Client: A leucine sits amid charged residues on one helix of my target, the HPt domain-containing protein from Arenivirga flava. The target sequence is: MIAYLPMGTDGLVDTAVLDKLSREIDVSGAQTARFVQRFISLWPTRRDAIRSTVEVRDRQRAIEAALSLKTTAEMLGAMPLYELSQSIEQSVRAGDWDGALRRLGDVEELGPRTNAVLADWAGGRL

My starting antibody Fv is: VH: EVKLEESGGGLVQPGGSMKLSCVASGFDSFYFIINWVRQSPEKGLEWVAEIISFSSGEVTYYAESVKGRFTISSDKSKRSVYLQMNNLRAEDTGIYFCSLPRYGLNYWGQGTLVTVSS VL: QAVVTQESALTTSPGETVTLTCRSSTGAVTTYNFANWVQEKPDHLFTGLIGGTSNRNPGVPARFSGSLIGDKAALTITGAQTDDEAIYFCALRINKQWVFGGGTKLTVL

Computed backbone of the complex, before any changes:
Amino acid sequence: MIAYLPMGTDGLVDTAVLDKLSREIDVSGAQTARFVQRFISLWPTRRDAIRSTVEVRDRQRAIEAALSLKTTAEMLGAMPLYELSQSIEQSVRAGDWDGALRRLGDVEELGPRTNAVLADWAGGRL
Amino acid sequence: EVKLEESGGGLVQPGGSMKLSCVASGFDSFYFIINWVRQSPEKGLEWVAEIISFSSGEVTYYAESVKGRFTISSDKSKRSVYLQMNNLRAEDTGIYFCSLPRYGLNYWGQGTLVTVSS
Amino acid sequence: QAVVTQESALTTSPGETVTLTCRSSTGAVTTYNFANWVQEKPDHLFTGLIGGTSNRNPGVPARFSGSLIGDKAALTITGAQTDDEAIYFCALRINKQWVFGGGTKLTVL
Repeated sequence: MIAYLPMGTDGLVDTAVLDKLSREIDVSGAQTARFVQRFISLWPTRRDAIRSTVEVRDRQRAIEAALSLKTTAEMLGAMPLYELSQSIEQSVRAGDWDGALRRLGDVEELGPRTNAVLADWAGGRL
Repeated sequence: EVKLEESGGGLVQPGGSMKLSCVASGFDSFYFIINWVRQSPEKGLEWVAEIISFSSGEVTYYAESVKGRFTISSDKSKRSVYLQMNNLRAEDTGIYFCSLPRYGLNYWGQGTLVTVSS
Repeated sequence: QAVVTQESALTTSPGETVTLTCRSSTGAVTTYNFANWVQEKPDHLFTGLIGGTSNRNPGVPARFSGSLIGDKAALTITGAQTDDEAIYFCALRINKQWVFGGGTKLTVL
């Protein structure tokens, strides 16, 4: 048996997660691709929500913004973004605001690169 | 305050092996993003490898010129990143830097010299 | 085999605006190439200036800006200063790799 090797797999997104999501909610994959495109288009809003709430040290809103990214990243198979979002949440709960800002820097680095992988995946399905 | 320190360079014969280290301070031990970049007179700056290290795993990328010969890795407990270089060639000669990003290649260390010569 | 091409040298004067460009052999530069601009000063002192096409790194003076102009990435220095004399490298993300240009030596009278 030839093992499956995902073509064009980038370690920033596990595309098997996207394929599974498509099977569960969307026979053609088009609805999943539209959800992915919405994630991509909302990225600046999510980034700005996390940054602004962490910068003003708004604990509750920073946790909510981080959890929003964490949940969505997990759903899309974007595991590095998921882990970084979780780390921001943990830093905020511990009162480590400088650590949260530094981790947000990594999120800002990886977010647009993750979007590029997601866009490539979605473009093959619309 | 982020500080990067490279070490492990030196003289090595073609076909030999060498392991470089990058110690990064000022960030948490269980995730980080580090790049290796080298500089030579012949090729200028050349990106070598990237590691994205997080609590449950790692993501790595390699330049085509080093793929299969070089391995980037981390030891989260030591806040260290390593570059294992095997089957070294003369064209691998250069000053090797590690770099920590914000939007790419933002902070740079001072570099460690690798000379591959008979 | 992607090649990133920059001007080899440019000369400007204090107070002038100068634009450095960065071209890809694979096609037009887009935001998905995440153009980076890195400054090298003597003793191999590297400083990242711009990443993700236009995002200025912390501590970088506002006179440095990044953009896309036509099919190229561009670094614009508005009001050049004598201590801006340096070598400027462009890096583009192409096919999961960073590819550097050859660097532009900027001379400020």

How does it sit on that site?

Consultant: Every structure and outcome here is computed, and none is confirmed by experiment. Numbering runs sequentially along each chain; antibody residues carry VH or VL, and all others are the target's. Your leucine, Leu110, lies against VH Ile33 and VH Ile52, with Asp106, Glu109 and Arg113 nearby. CDR-H2 reaches Pro80 and Glu83, CDR-L1 covers Pro112, and both chains touch the loop at Asp10.

Client: What happens with lysine in place of VL Arg93?

Consultant: That variant is predicted to bind worse than its parent, the best design so far. Either side chain puts a positive charge near Arg113, so the swap relieves no repulsion. Contacts disappear elsewhere, including the hydrogen bond from VH Tyr103 to Glu108, though the link to this CDR-L3 swap is unclear.

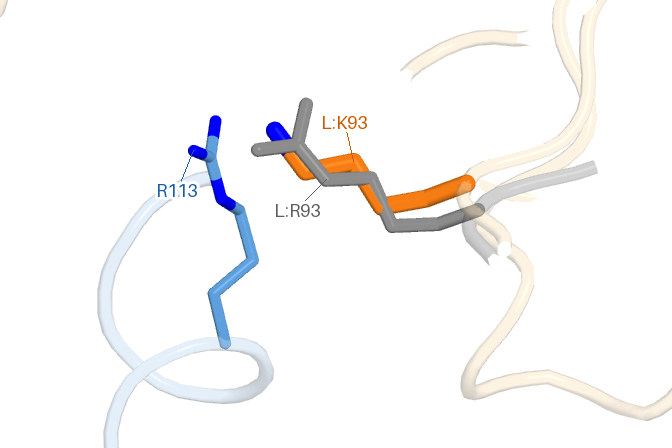
Lysine in place of VL Arg93 near Arg113, with the old side chain gray, the new one orange and target residues blue, as in the other close-ups. Throughout, dashed lines are the polar contacts of just the one model drawn; only those that persist from model to model count as bonds in the text.

Client: And histidine in place of VH Phe54, with tyrosine in place of VH Ser55?

Consultant: The pair is predicted to bind far worse. In the parent, VH Phe54 rests on Pro80 and Glu83, while VH Ser55 hydrogen-bonds to Glu83. The variant has no reliable placement, so I can neither describe new contacts nor divide the blame.

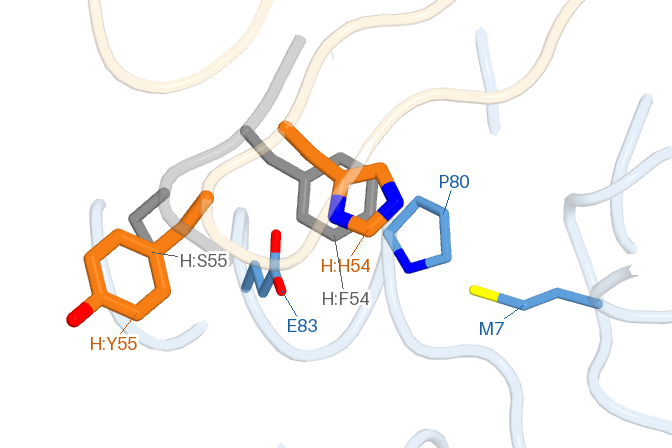
Histidine in place of VH Phe54 and tyrosine in place of VH Ser55, with Met7, Pro80 and Glu83.

Client: How about tyrosine in place of VH Phe54 and leucine in place of VL Phe34?

Consultant: This variant is predicted to bind better and becomes the parent. VH Tyr54 keeps a ring against Pro80 and Glu83, and VL Leu34 still lies on Pro112 and Arg113. VL Tyr32 now reaches Pro112 too, while VH Tyr103 loses its hydrogen bond to Glu108. CDR-L1 may fit more snugly around the proline, but neither swap can be credited alone.

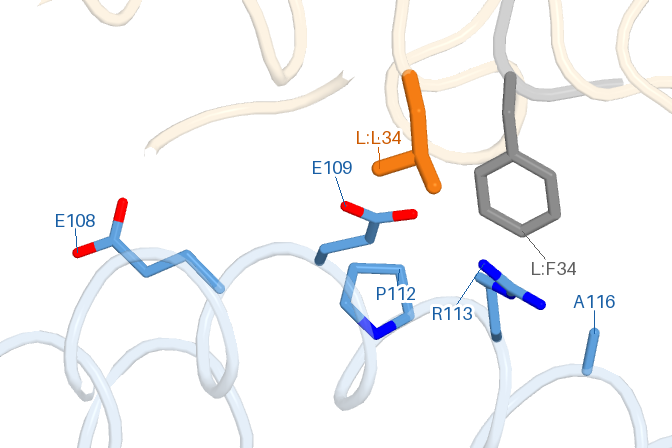
Leucine in place of VL Phe34, with Glu109, Pro112 and Arg113.

Client: What does glutamate in place of VL Leu34 do?

Consultant: It is predicted to bind far worse. The glutamate forms a salt bridge with Arg113, but also sits near the negative Glu109, and both it and VL Tyr32 lose their packing on Pro112. Repulsion and lost nonpolar cover probably outweigh the bridge and the new hydrogen bonds from VH Tyr103.

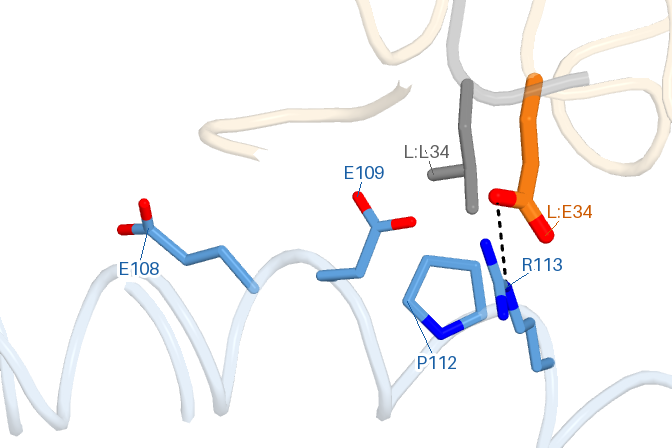
Glutamate in place of VL Leu34, with Glu109, Pro112 and Arg113.

Client: Suppose I put serine in place of VH Tyr31 and tyrosine in place of VH Arg102?

Consultant: Predicted binding is worse, and the antibody shifts. VH Tyr31 lies on Leu84 and Asp106, whereas the serine ends up at Ala116. VH Arg102 only grazes the helix around Leu101, and its replacement lands by Leu5, Pro6 and Gly8. VH Asp28 also loses its salt bridge to Arg103. Removing the CDR-H1 ring may free the antibody to slide, but the swaps are not separated here.

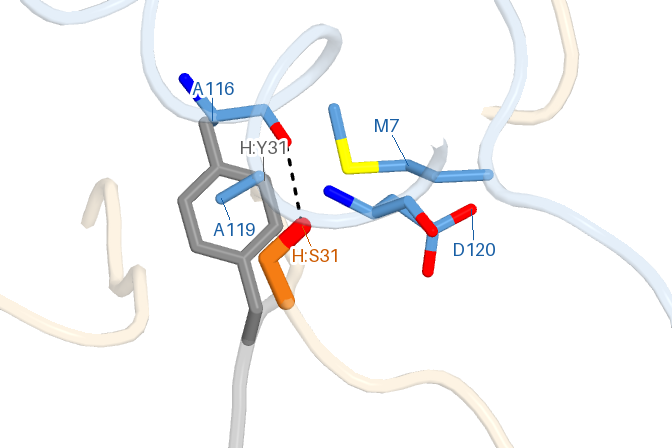
Serine in place of VH Tyr31, with the old binder laid onto the new pose, near Met7, Ala116 and Asp120.

Client: What about threonine in place of VH Ser55?

Consultant: Predicted binding is essentially unchanged, so the parent stays. Both residues hydrogen-bond to Glu83 through backbone and side chain, and the extra methyl group seems to add nothing.

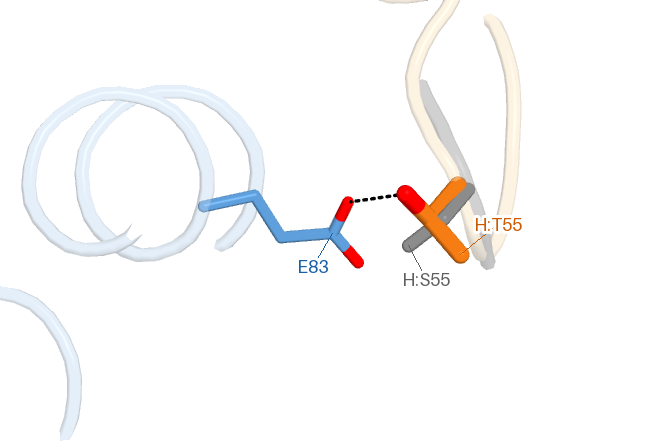
Threonine in place of VH Ser55, beside Glu83.

Client: And valine in place of VH Phe30, plus tyrosine in place of VL Lys96?

Consultant: Together they are predicted to bind far worse. VH Phe30 only brushes Ser87 and Gln90, and valine makes no lasting contact. VL Lys96 has a salt bridge with Asp10, which a neutral tyrosine cannot keep; in a shifted pose, the ring meets Val117 and hydrogen-bonds to Asp120. Either swap could contribute.

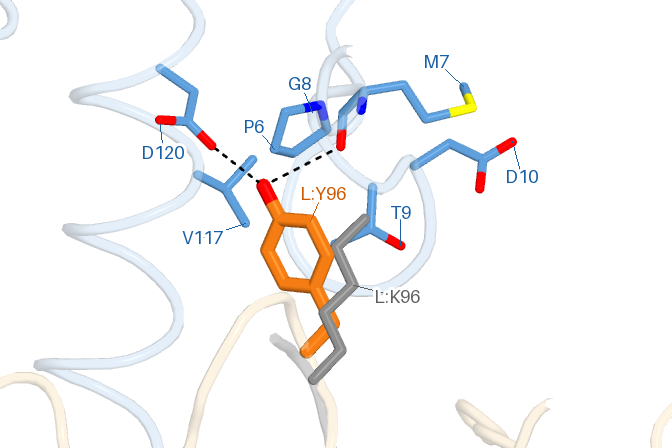
Tyrosine in place of VL Lys96, with Asp10, Val117 and Asp120.

Client: How does arginine in place of VH Tyr31 fare?

Consultant: It is predicted to bind far worse. The ring's packing on Leu84 and Asp106 is gone, the arginine finds no stable partner, and the antibody adopts a different pose. Although Asp106 offers an opposite charge, this spot appears to prefer a broad, largely nonpolar side chain.

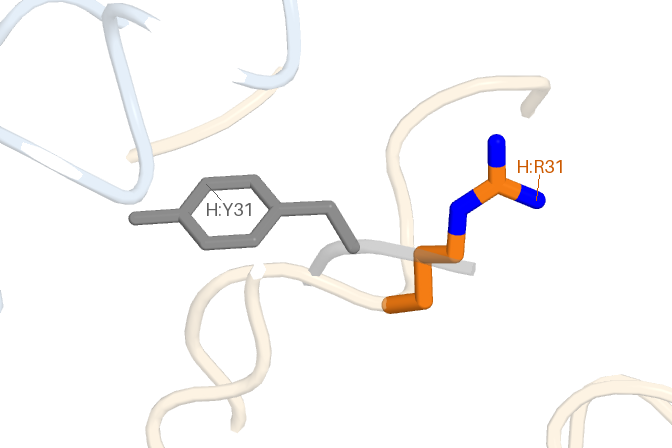
Arginine in place of VH Tyr31, with the old binder laid onto the new pose and no target residue close enough to draw.

Client: What if I use threonine in place of VH Val59 and arginine in place of VL Tyr32?

Consultant: That combination is predicted to bind far worse. Threonine touches Gly11 just as valine does, but the arginine abandons Pro112 and Asn115 for a salt bridge with Asp120. The antibody moves, taking VH Ile33 off Leu110 and VH Tyr54 off Glu83. I suspect the arginine, though it is not isolated.

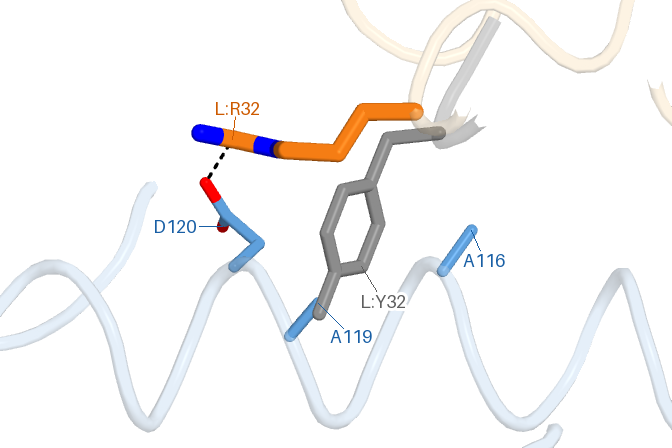
Arginine in place of VL Tyr32, with the old binder laid onto the new pose, near Ala116, Ala119 and Asp120.

Client: What about tyrosine in place of VL Lys96 by itself?

Consultant: Alone, it is predicted to bind worse. Packing on Leu5 and Val117 and a hydrogen bond to Asp120 apparently fail to repay the lost Asp10 salt bridge. The drop is smaller than when VH Val30 accompanies it, suggesting that the valine carries its own cost.

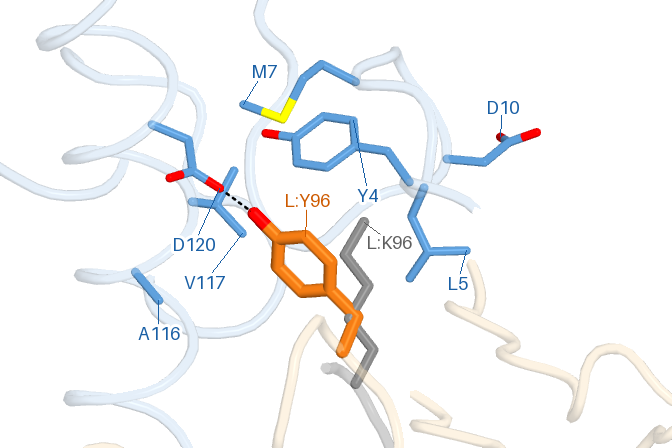
Tyrosine in place of VL Lys96, with Leu5, Asp10, Val117 and Asp120.

Client: And glutamine in place of VH Ile33?

Consultant: The variant is predicted to bind far worse. Isoleucine presses against Asp106 and Leu110, while glutamine only skims Glu109 and Arg113. The pose shifts and VH Ile52 also leaves Leu110. A polar amide is probably a poor partner for that leucine.

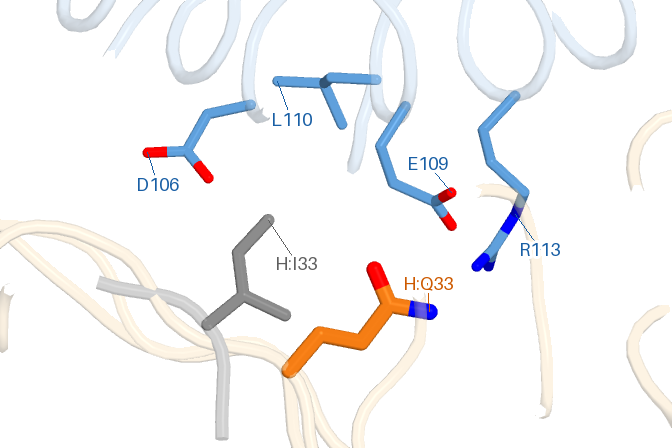
Glutamine in place of VH Ile33, with Asp106, Glu109, Leu110 and Arg113.

Client: What about proline in place of VH Ile33?

Consultant: Predicted binding is again far worse, with no trustworthy pose to inspect. Proline is nonpolar, but it is shorter and constrains the backbone, so it may fail to reproduce isoleucine's fit against Leu110.

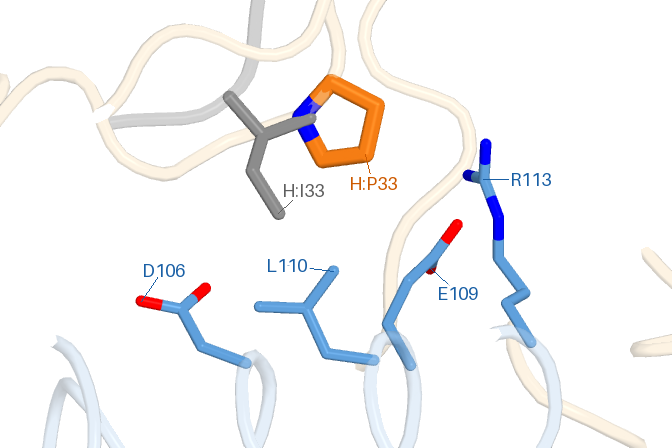
Proline in place of VH Ile33, with Asp106, Glu109, Leu110 and Arg113.

Client: How do tyrosine in place of VH Ser55 and asparagine in place of VH Tyr103 turn out?

Consultant: They are predicted to bind worse. VH Tyr55 keeps the backbone hydrogen bond to Glu83 but loses the side-chain one. In CDR-H3, the ring lying on Gly105 and Glu108 gives way to an asparagine that hardly meets the helix. Both losses plausibly matter.

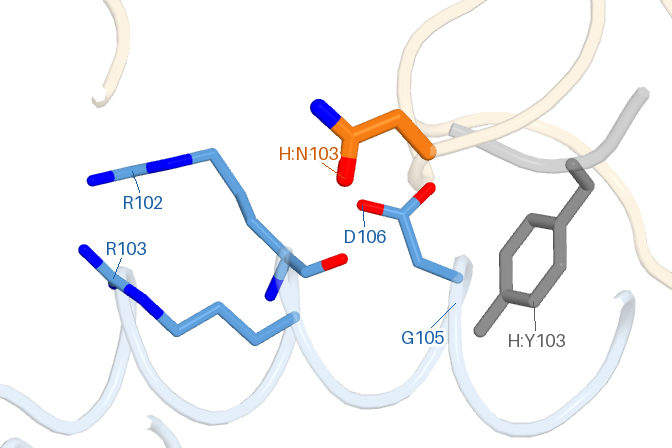
Asparagine in place of VH Tyr103, with the old binder laid onto the new pose, near Arg102, Arg103, Gly105 and Asp106.

Client: And aspartate in place of VH Pro101, with phenylalanine in place of VL Leu34?

Consultant: This pair is predicted to bind far worse, and its placement is too uncertain to read. VH Pro101 sits at the edge of Asp106 and Glu109, where another acid could be repelled. Phenylalanine at VL position 34 covers Pro112 and Arg113 in the starting design, so the aspartate is the likelier cause.

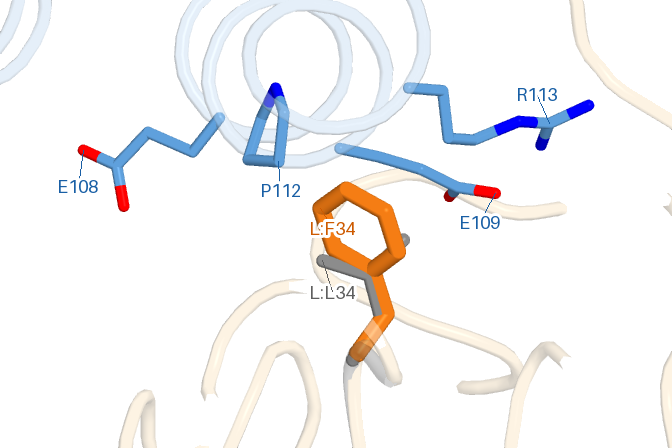
Phenylalanine in place of VL Leu34, laid onto the parent's pose, with Glu109, Pro112 and Arg113.

Client: What does tyrosine in place of VH Arg102 do on its own?

Consultant: It is predicted to bind better, and this becomes the parent. Where arginine makes only glancing contact, tyrosine packs on the target's Leu101 and Arg102 and hydrogen-bonds to the Leu101 backbone. A neutral ring probably suits the target's arginine better than a second positive charge. VH Tyr31 also gains packing and a hydrogen bond at Pro80. This points to VH Ser31 as the trouble in the earlier pairing.

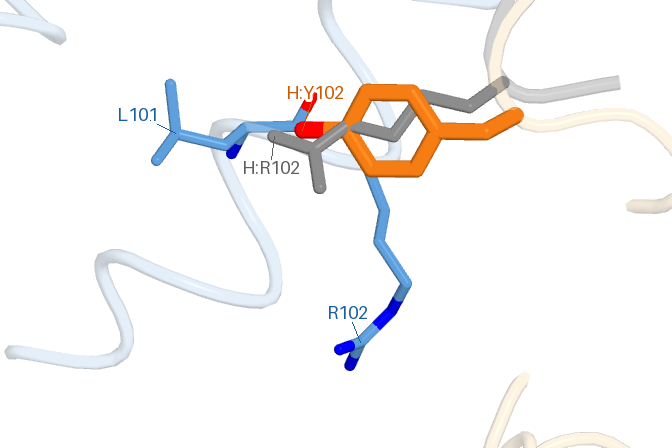
Tyrosine in place of VH Arg102, with the target's Leu101 and Arg102.

Client: What about serine in place of VH Val59 and alanine in place of VL Leu34?

Consultant: Those swaps are predicted to bind far worse. Serine loses valine's packing on Gly11, and alanine loses leucine's contacts with Glu109, Pro112 and Arg113. VH Tyr54 also slips off Met79. Both side chains may simply be too short, though their shares are unknown.

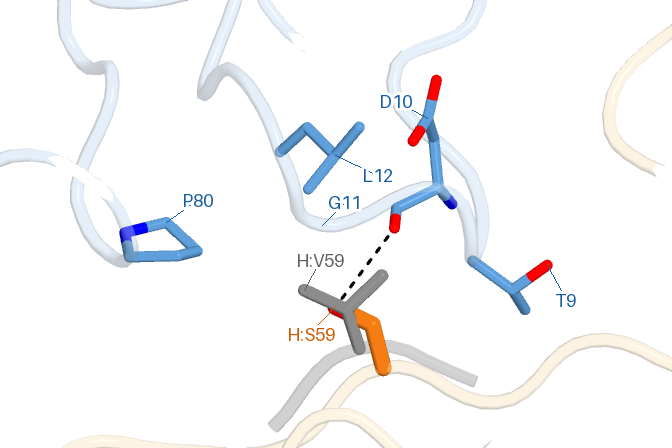
Serine in place of VH Val59, with Thr9, Asp10, Gly11 and Leu12.

Client: And phenylalanine in place of VH Tyr31, with histidine in place of VH Pro101?

Consultant: The variant is predicted to bind better and replaces the parent. Phenylalanine gives up the hydrogen bond to Pro80 and the Glu83 contact, but keeps Pro80, Leu84 and Leu110 covered and touches Asp106. Where proline scarcely reaches the target, histidine hydrogen-bonds to Asp106 and Glu109 and, through its backbone, to the target's Arg102. Those bonds are an appealing explanation, but the swaps arrive together.

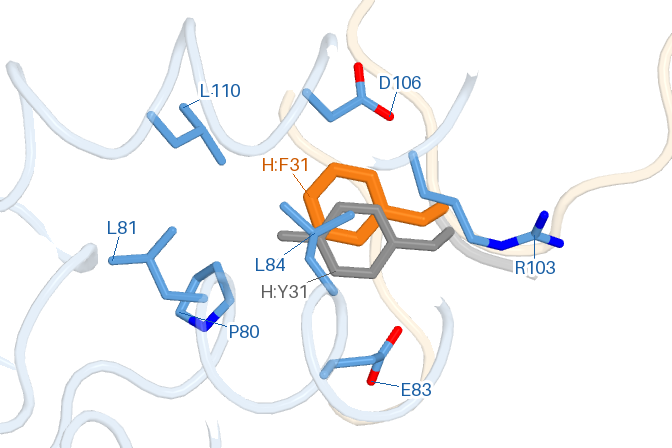
Phenylalanine in place of VH Tyr31, with Pro80, Leu84, Asp106 and Leu110.

Client: Which design comes out best overall?

Consultant: That one, which is predicted to bind far better than the start, with a confidently modelled interface. It carries VH Phe31, VH Tyr54, VH His101, VH Tyr102 and VL Leu34. Its sequence is: VH: EVKLEESGGGLVQPGGSMKLSCVASGFDSFFFIINWVRQSPEKGLEWVAEIISYSSGEVTYYAESVKGRFTISSDKSKRSVYLQMNNLRAEDTGIYFCSLHYYGLNYWGQGTLVTVSS VL: QAVVTQESALTTSPGETVTLTCRSSTGAVTTYNLANWVQEKPDHLFTGLIGGTSNRNPGVPARFSGSLIGDKAALTITGAQTDDEAIYFCALRINKQWVFGGGTKLTVL

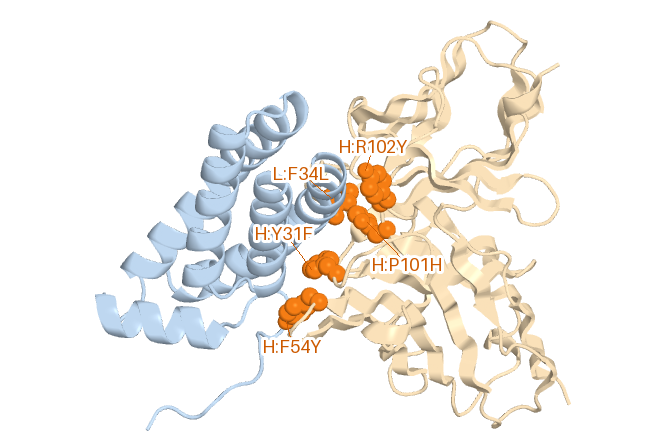
The final complex, with the target pale blue, the binder pale orange and side chains that differ from the start as orange spheres.

Client: So what does this target want from a binder?

Consultant: The predictions favor nonpolar cover over Pro80, Leu84 and Leu110, supplied by aromatic rings at VH positions 31 and 54 and isoleucine at VH position 33. Around Pro112, they favor leucine at VL position 34 beside VL Tyr32. In CDR-H3, the preferred combination is histidine at VH position 101, bonding to Asp106 and Glu109, followed by two tyrosines against the helix. At the edges, Glu83 suits a small hydroxyl side chain at VH position 55, and Asp10 suits lysine at VL position 96.

They disfavor acids near Glu109, shrinking the side chains that pack, and trading those side chains for polar or charged ones. On this charged surface, a new salt bridge does not appear to repay lost packing.